Point mutations in an antibody Fv modelled against a DUF6455 protein

The binder covered a surface formed by helices and the adjoining loops of a DUF6455 domain-containing protein from Rhodobacterales. A helix bearing aromatic side chains lay on one side, and a loop with exposed backbone ran from there toward a more polar, charged region. Every structure and outcome described here came from computational prediction, and none was measured.

The target sequence, which may be a single domain of the protein, was: MQDPEKLRKHAVLLDRMAEAVGVDMQQEILNGGRLTVGELGDAVLRCCECSDPGFCGSWLDAQKTGAMQTPSFCRNSEMMARLRVE

The starting Fv, of 227 residues, was: VH: QVQLQQPGAELVKPGASVKVSCKASGYISPSNGLYWVKQRPGQGLEWIGRIFPLIGLSNYNQKFKGKATLTVDKSSSTAYMQLSSLTSEDSAVYYCAIDLGVGGKTVFYWGQGTSVTVSS VL: DIVMTQSQKFMSTSVGDRVSVTCKASQNVGTRLAWYQQKPGQSPKALIYSATNRASGVPDRFTGSGSGTDFTLTISNVQSEDLAEYFCQQGWSTPLTFGAGTKLELK

Structure prediction before any mutation:
């Protein structure tokens, strides 16, 4: 939580996960209001609670053409599912 | 719908290895994880490990590292769990279960289980 | 590891009754809690996922409640086919862990 490098690492993992499942978080904030800046911050904090970020990275590395959904182990799987509806 | 088929029983000798199959029918995506669970009478249920069949990526409960190895044959849509150096403690029913996900939430669908008996 | 405690190993009930099976997690698991039914000789069957969501084909008499550390499976209007063992399972962190089970018996 307090470690800036941990926050940065998990912000990158979150961004990679959103990209992998076809969610543009910046656009969802700017154009649709379906994601607030506060909710994005909460998502990074949830990602920091992940028990195996190395495995998450390995899963993301294996995605060549994008996934249709996050794997359920992702602490942001419900958020990503909501944002993919459109 | 995904259906999981497992053999009903395996009888093996101490010190040997056994490879339990789990054949999936139906569509599986890169996001679907396949889990293996051990059940002994009086010991409850224990998670062994997980494999993502389409990408081959796996991770294990530390308790089962060195005991269990998870693999997939994509051409036959069959996952395998190999148990090595068998002892009587490995006698149990072993389930495969697949997490198909619903709205980002885990939902497991279970195979029928394979009874492994380690006997001299 | 997160310990899942089901304090009652056995519960006696009668057809038509309302029964509640409890499960306590040793740490906060949010809503990542599932309930399973297992009958002798059969594999576990999912009843409730994400603490409160009924799995497909599960009768309305099964309801899940709770979040964090304290969870309850409630069976209203108990039927004879509900005689089984019920397990909770947390999906918050690895290793995934299960409660020891609660066996529901008829009086």
């Amino acid at each position: 939580m307090q470690d800036p490098e941990k926050l940065r690492k998990h912000a990158v993992l979150l961004d990679r996960m959103a990209e992998a499942v076809g969610v543009d978080m910046q656009q969802e904030i700017l154009n649709g209001g379906r994601l607030t800046v506060g909710e994005l911050g909460d998502a990074v904090l949830r990602c920091c609670e992940c028990s195996d970020p190395g495995f998450c990275g390995s899963w993301l590395d294996a995605q060549k053409t994008g996934a249709m959904q996050t794997p359920s182990f992702c602490r942001n799987s419900e958020m990503m599912a909501r944002l993919r509806v459109e | 719908q995904v259906q999981l088929q497992q053999p009903g029983a395996e009888l093996v000798k101490p010190g040997a290895s056994v490879k339990v199959s789990c054949k999936a029918s139906g569509y599986i995506s890169p996001s679907n994880g396949l889990y293996w669970v051990k059940q002994r009478p009086g010991q409850g249920l224990e998670w062994i490990g997980r494999i993502f069949p389409l990408i081959g990526l796996s991770n294990y409960n530390q308790k089962f590292k060195g005991k269990a190895t998870l693999t997939v044959d994509k051409s036959s849509s069959t996952a395998y769990m190999q148990l090595s150096s068998l002892t009587s403690e490995d006698s149990a029913v072993y389930y495969c279960a697949i997490d198909l996900g619903v709205g980002g939430k885990t939902v497991f669908y279970w195979g029928q289980g394979t009874s492994v008996t380690v006997s001299s | 590891d997160i310990v899942m405690t089901q304090s009652q190993k056995f519960m006696s009930t009668s057809v038509g009754d309302r029964v509640s099976v409890t499960c306590k997690a040793s740490q906060n698991v949010g809503t990542r809690l599932a309930w399973y039914q297992q009958k002798p000789g059969q594999s576990p069957k999912a009843l409730i996922y994400s603490a409160t969501n009924r799995a497909s084909g599960v009768p309305d008499r099964f309801t899940g409640s709770g979040s964090g550390t304290d969870f309850t499976l409630t069976i209203s209007n108990v039927q004879s086919e509900d005689l089984a063992e019920y397990f909770c399972q947390q999906g918050w962190s690895t290793p995934l862990t299960f409660g020891a089970g609660t066996k529901l018996e008829l009086k």

Residues were numbered sequentially along each chain. Binder residues are marked VH or VL, and unmarked residues belong to the target. Each mutant was made from, and compared with, the best design up to that point, called the baseline.

In comparison to the baseline, the binder carrying VH Gly33Glu showed a predicted loss of affinity. This CDR-H1 glycine had made no stable contact with the target, and the mutant could not be docked with confidence. The contacts did not explain the loss, although there may have been little room for a charged side chain so near the target loop.

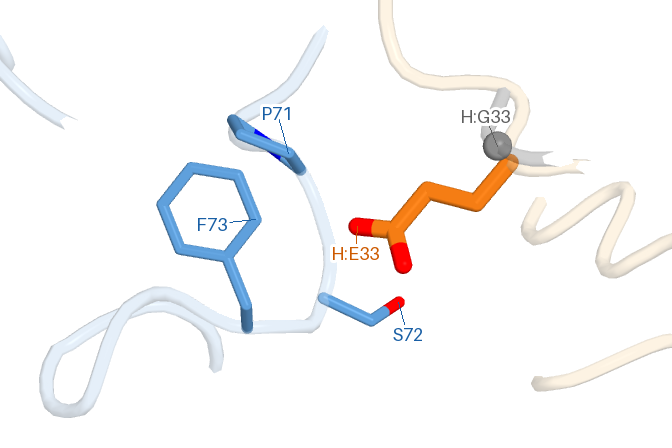
VH Gly33Glu, laid onto the baseline pose near Pro71, Ser72 and Phe73, with the old side chain in gray, the new one in orange and target residues in blue. Dashes in these pictures mark polar contacts in a single prediction; the text counts only contacts that most of the models share.

The VH Leu57Glu mutant was expected to bind far less tightly than the baseline. The leucine, in CDR-H2, had rested against Phe55, Ser58 and Trp59 on the target helix, whereas the glutamate gave no reliable pose. A carboxylate is costly to remove from water, and this largely nonpolar patch probably offered it little in return.

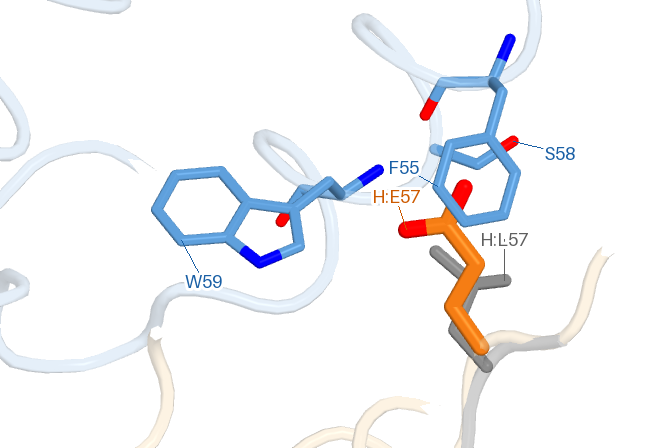
VH Leu57Glu, laid onto the baseline pose beside Phe55, Ser58 and Trp59.

In this binder, VL Arg32Glu sharply reduced predicted binding. The CDR-L1 arginine had formed hydrogen bonds to the backbone of Ser72 and Cys74 and to Ser77, while lying against Arg75. No dependable pose emerged for the mutant. Glutamate cannot donate hydrogen bonds to backbone carbonyls, and that deficit presumably outweighed any attraction to Arg75.

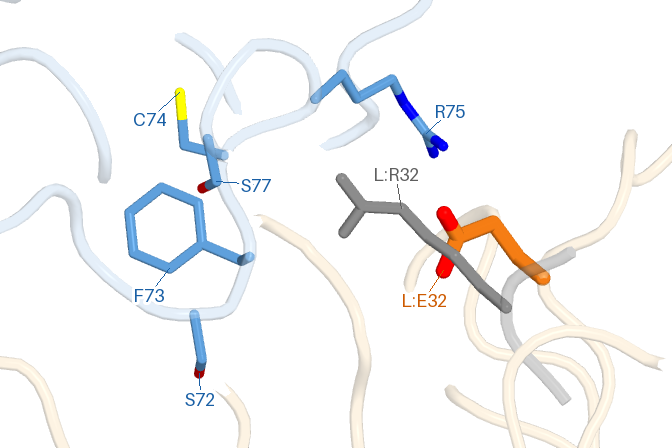
VL Arg32Glu with the target segment from Ser72 to Arg75 and with Ser77.

Relative to the baseline, VH Asn32Gly brought a large loss of computed affinity. The asparagine, in CDR-H1, had only grazed Gln69, yet without it the placement of the Fv became uncertain. So slight a contact could not account for the result. One possibility was that the asparagine helped to shape its own loop, which glycine would leave more flexible.

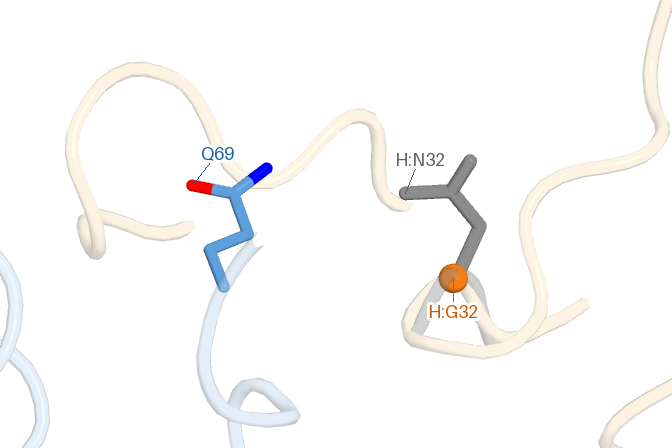
VH Asn32Gly near Gln69.

The VH Leu57Tyr mutant was predicted to bind much more weakly than the baseline. It exchanged the leucine that lay on Phe55, Ser58 and Trp59 for a larger, rigid ring with a hydroxyl group, and no trustworthy complex was obtained. Aromatic side chains often pair well, but the space against this helix may have been too confined for tyrosine.

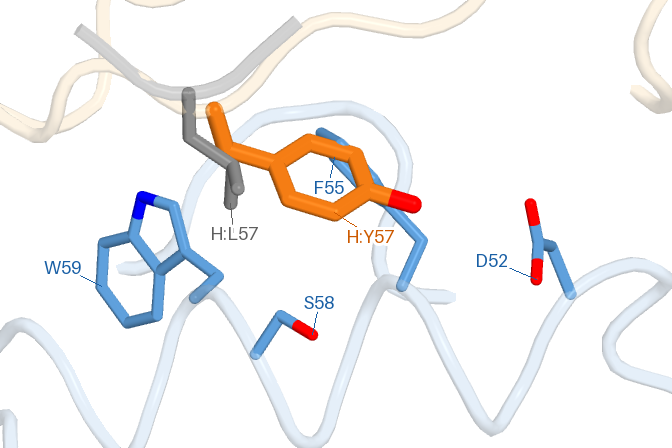
VH Leu57Tyr, laid onto the baseline pose among Asp52, Phe55, Ser58 and Trp59.

VH Leu57Phe greatly reduced modelled binding. Here too, the leucine's packing against the helix gave way to an unresolved binding mode. Because phenylalanine is hydrophobic and lacks the hydroxyl of tyrosine, the result suggested that the size or shape of the ring was the difficulty, and that hydrophobicity alone was not enough.

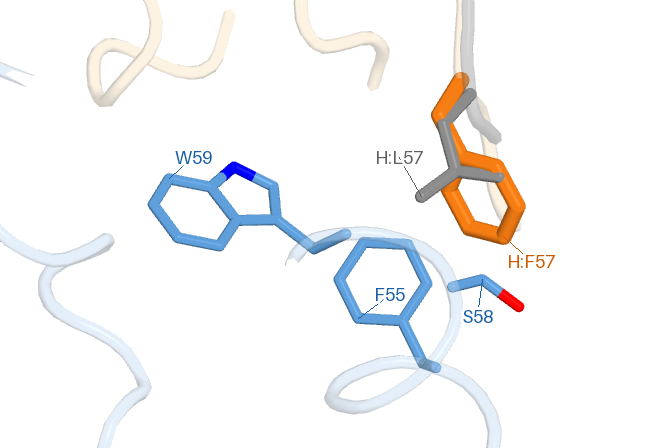
VH Leu57Phe beside Phe55, Ser58 and Trp59.

Compared with the baseline, the binder carrying VH Gly101Asn showed a predicted gain in affinity. The CDR-H3 glycine had merely brushed Ser72, whereas the asparagine packed against Gln69 and formed a hydrogen bond to the backbone of Thr70. A small amide suits exposed backbone because it can both donate and accept hydrogen bonds. Elsewhere, VH Tyr35 gained a hydrogen bond to Ser72, and VH Thr106 settled against the same residue. The backbone hydrogen bond from VH Pro30 to Trp59 was lost, as was the packing of VH Arg50 on Phe73, and VL Arg32 no longer packed on Arg75 but remained close to its like charge. The firmer hold on the loop apparently outweighed these costs, and the mutant became the baseline.

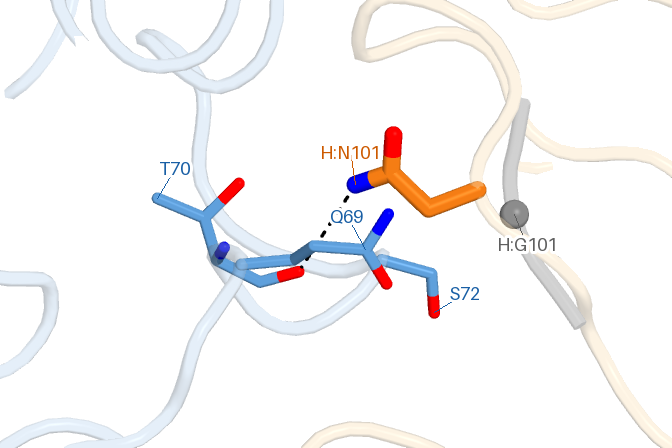
VH Gly101Asn with Gln69, Thr70 and Ser72.

The VH Ile55Val mutant was expected to bind about as well as this new baseline. The CDR-H2 isoleucine had packed against Trp59 and Ala62, while the shorter valine made only glancing contact with them and with Gln63. The backbone hydrogen bond between VH Pro30 and Trp59 returned, which may have offset the thinner packing. The mutation was not retained.

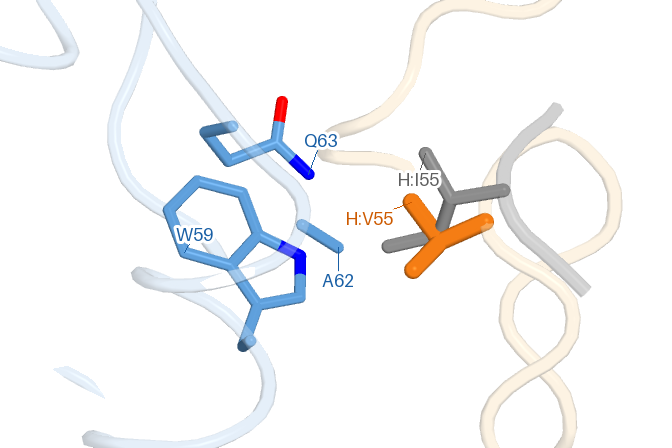
VH Ile55Val beside Trp59, Ala62 and Gln63.

VH Ser31Val strongly reduced predicted binding. The CDR-H1 serine had lain against Gln69 and formed a hydrogen bond to its backbone. Valine packed on Trp59, Gln69 and Pro71, but had no hydroxyl with which to keep that bond. The surrounding interface shifted as well: VH Arg50 regained Phe73, the backbone of VH Asn101 bonded to Gln69, and VH Thr106 traded its packing on Ser72 for a hydrogen bond. Meanwhile, the bond from VH Tyr35 to Ser72 and a salt bridge from VH Lys105 to Glu78 disappeared. The added nonpolar contact seemed a poor exchange for the polar interactions that were lost.

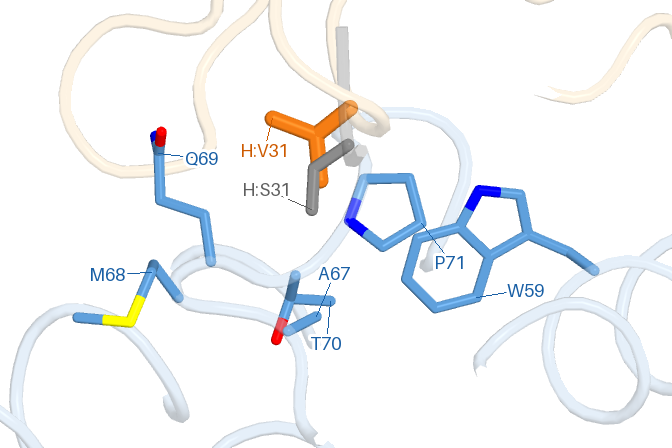
VH Ser31Val with Trp59 and the target loop from Ala67 to Pro71.

Against the baseline, VL Val29Ile showed essentially no change in computed affinity. Neither the valine nor the isoleucine at this CDR-L1 position made lasting contact with the target. An extra methylene group away from the interface appeared to be tolerated without benefit, and the baseline was kept.

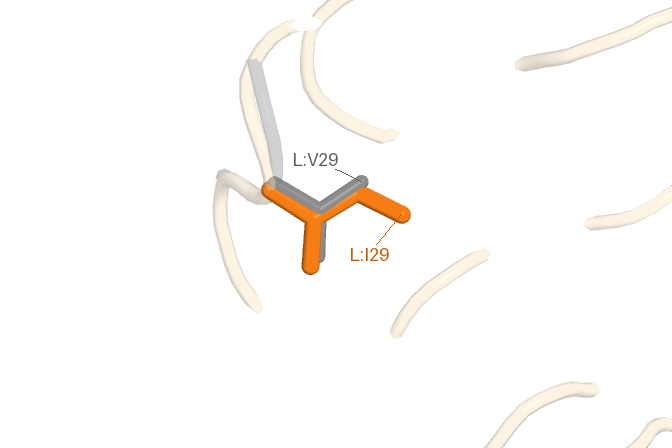
VL Val29Ile, with no target residue close enough to be drawn.

The VL Thr31Lys mutant was predicted to bind about as tightly as the baseline. The threonine, also in CDR-L1, had made marginal contact with Glu78. Lysine could in principle have paired with that carboxylate, but it formed no persistent contact with the target. A flexible charged side chain at the rim may simply have remained in solvent, and the mutation was not carried forward.

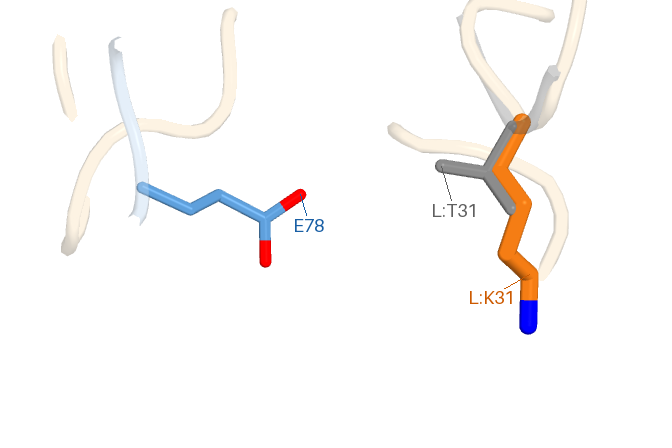
VL Thr31Lys near Glu78.

VH Leu57Ser reduced modelled binding. Serine still packed on Phe55, but lacked the leucine's contacts with Ser58 and Trp59. The VH Pro30 bond to Trp59 and the VH Arg50 contact with Phe73 returned, and VL Arg32 was no longer close to the charge of Arg75, yet these changes did not compensate. The loss was milder than with glutamate, tyrosine or phenylalanine, though those had been tested on the earlier baseline. Together, the mutants suggested that a small side chain underfilled the site, while a charged or aromatic one disrupted it.

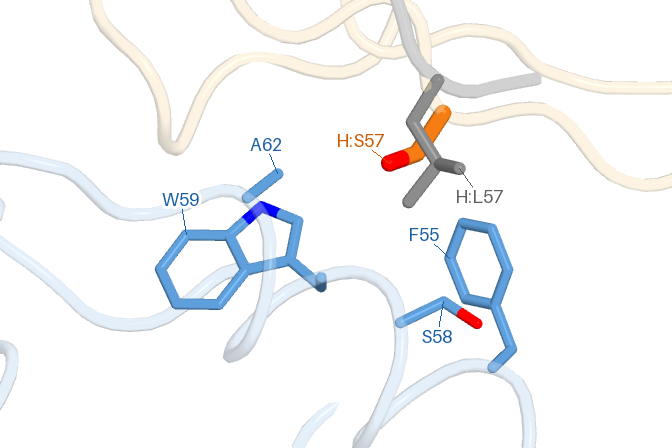
VH Leu57Ser beside Phe55, Ser58, Trp59 and Ala62.

In comparison to the baseline, the binder carrying VH Asp99Arg showed a large predicted loss of affinity. The CDR-H3 aspartate had been both hydrogen bonded to Ser72 and packed against it, and the arginine mutant could not be positioned reliably. Replacing a short acceptor with a long, positively charged donor probably broke that bond and crowded the residues gathered around Ser72.

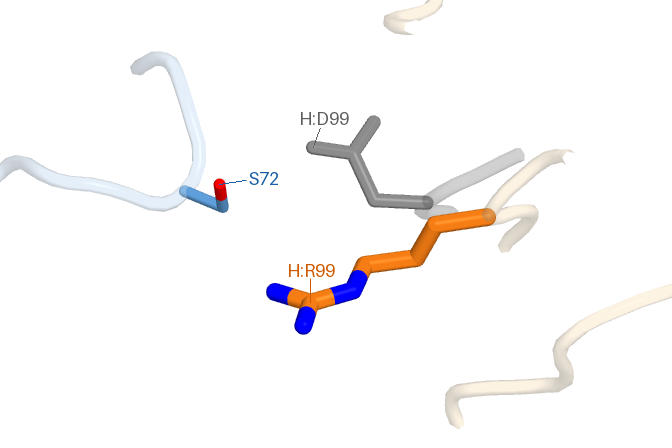
VH Asp99Arg, laid onto the baseline pose next to Ser72.

The VL Ser93Asp mutant was expected to bind more tightly than the baseline. The CDR-L3 serine had only skimmed Ser51 and Arg75, whereas the aspartate formed a hydrogen bond to Ser51 and a salt bridge with Arg75. The carboxylate thus turned loose proximity into specific interactions, and it may also have eased the repulsion between Arg75 and VL Arg32. This mutant, which retained VH Gly101Asn, became the baseline.

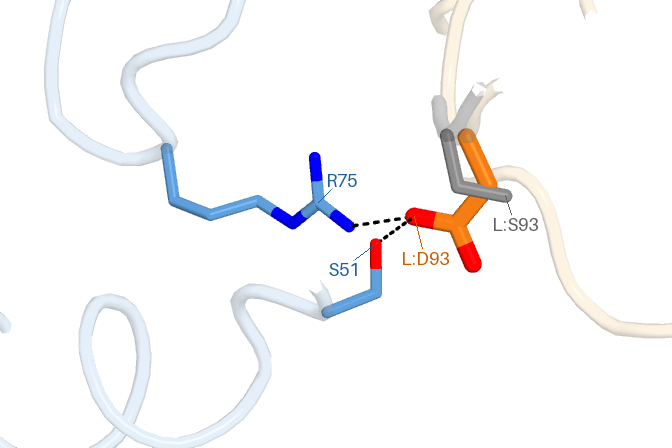
VL Ser93Asp with Ser51 and Arg75.

VL Arg32Asp markedly reduced predicted binding. In the baseline, the arginine bonded to the backbone of Ser72 and Cys74 despite its closeness to Arg75. With aspartate, as with glutamate, no credible pose was found. Reversing the charge might have relieved the repulsion, but both results implied that the arginine's reach and hydrogen bond donors mattered more.

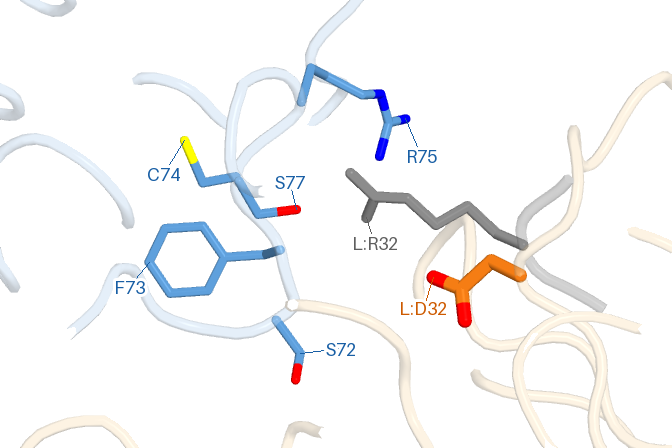
VL Arg32Asp with the target segment from Ser72 to Arg75 and with Ser77.

The best design overall carried VH Gly101Asn + VL Ser93Asp and was predicted to bind far better than the starting Fv, although confidence in its modelled interface was only moderate. Its sequence was: VH: QVQLQQPGAELVKPGASVKVSCKASGYISPSNGLYWVKQRPGQGLEWIGRIFPLIGLSNYNQKFKGKATLTVDKSSSTAYMQLSSLTSEDSAVYYCAIDLNVGGKTVFYWGQGTSVTVSS VL: DIVMTQSQKFMSTSVGDRVSVTCKASQNVGTRLAWYQQKPGQSPKALIYSATNRASGVPDRFTGSGSGTDFTLTISNVQSEDLAEYFCQQGWDTPLTFGAGTKLELK

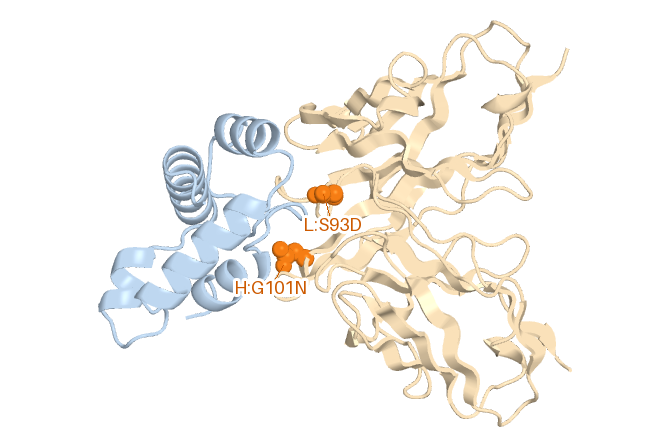
The whole final complex, with the target in pale blue, the binder in pale orange and the side chains of VH Gly101Asn + VL Ser93Asp as orange spheres.

On the helix bearing Phe55 and Trp59, the predictions favored nonpolar packing by CDR-H2 with a close steric fit. VH Phe52, which was not varied, lay against both rings and also reached Pro71 and Phe73. Leucine was preferred at VH 57 over the acidic, aromatic and small residues tried, while VH 55 accepted either isoleucine or valine.

Along the loop from Gln69 to Cys74, the predictions favored hydrogen bonding partners: serine at VH 31, asparagine at VH 101 and arginine at VL 32 for the backbone, and aspartate at VH 99 for Ser72. Near Arg75, an acidic residue helped at VL 93 but was strongly disfavored at VL 32. VL Trp92 and VH Lys105, neither of them varied, completed the charged side by engaging Arg75 and Glu78, respectively. The models argued against valine at VH 31, arginine at VH 99, and disturbing VH Asn32 or VH Gly33, even though those residues made little direct contact. Both predicted gains came where a small residue already skirted the target and a short polar replacement found a specific partner.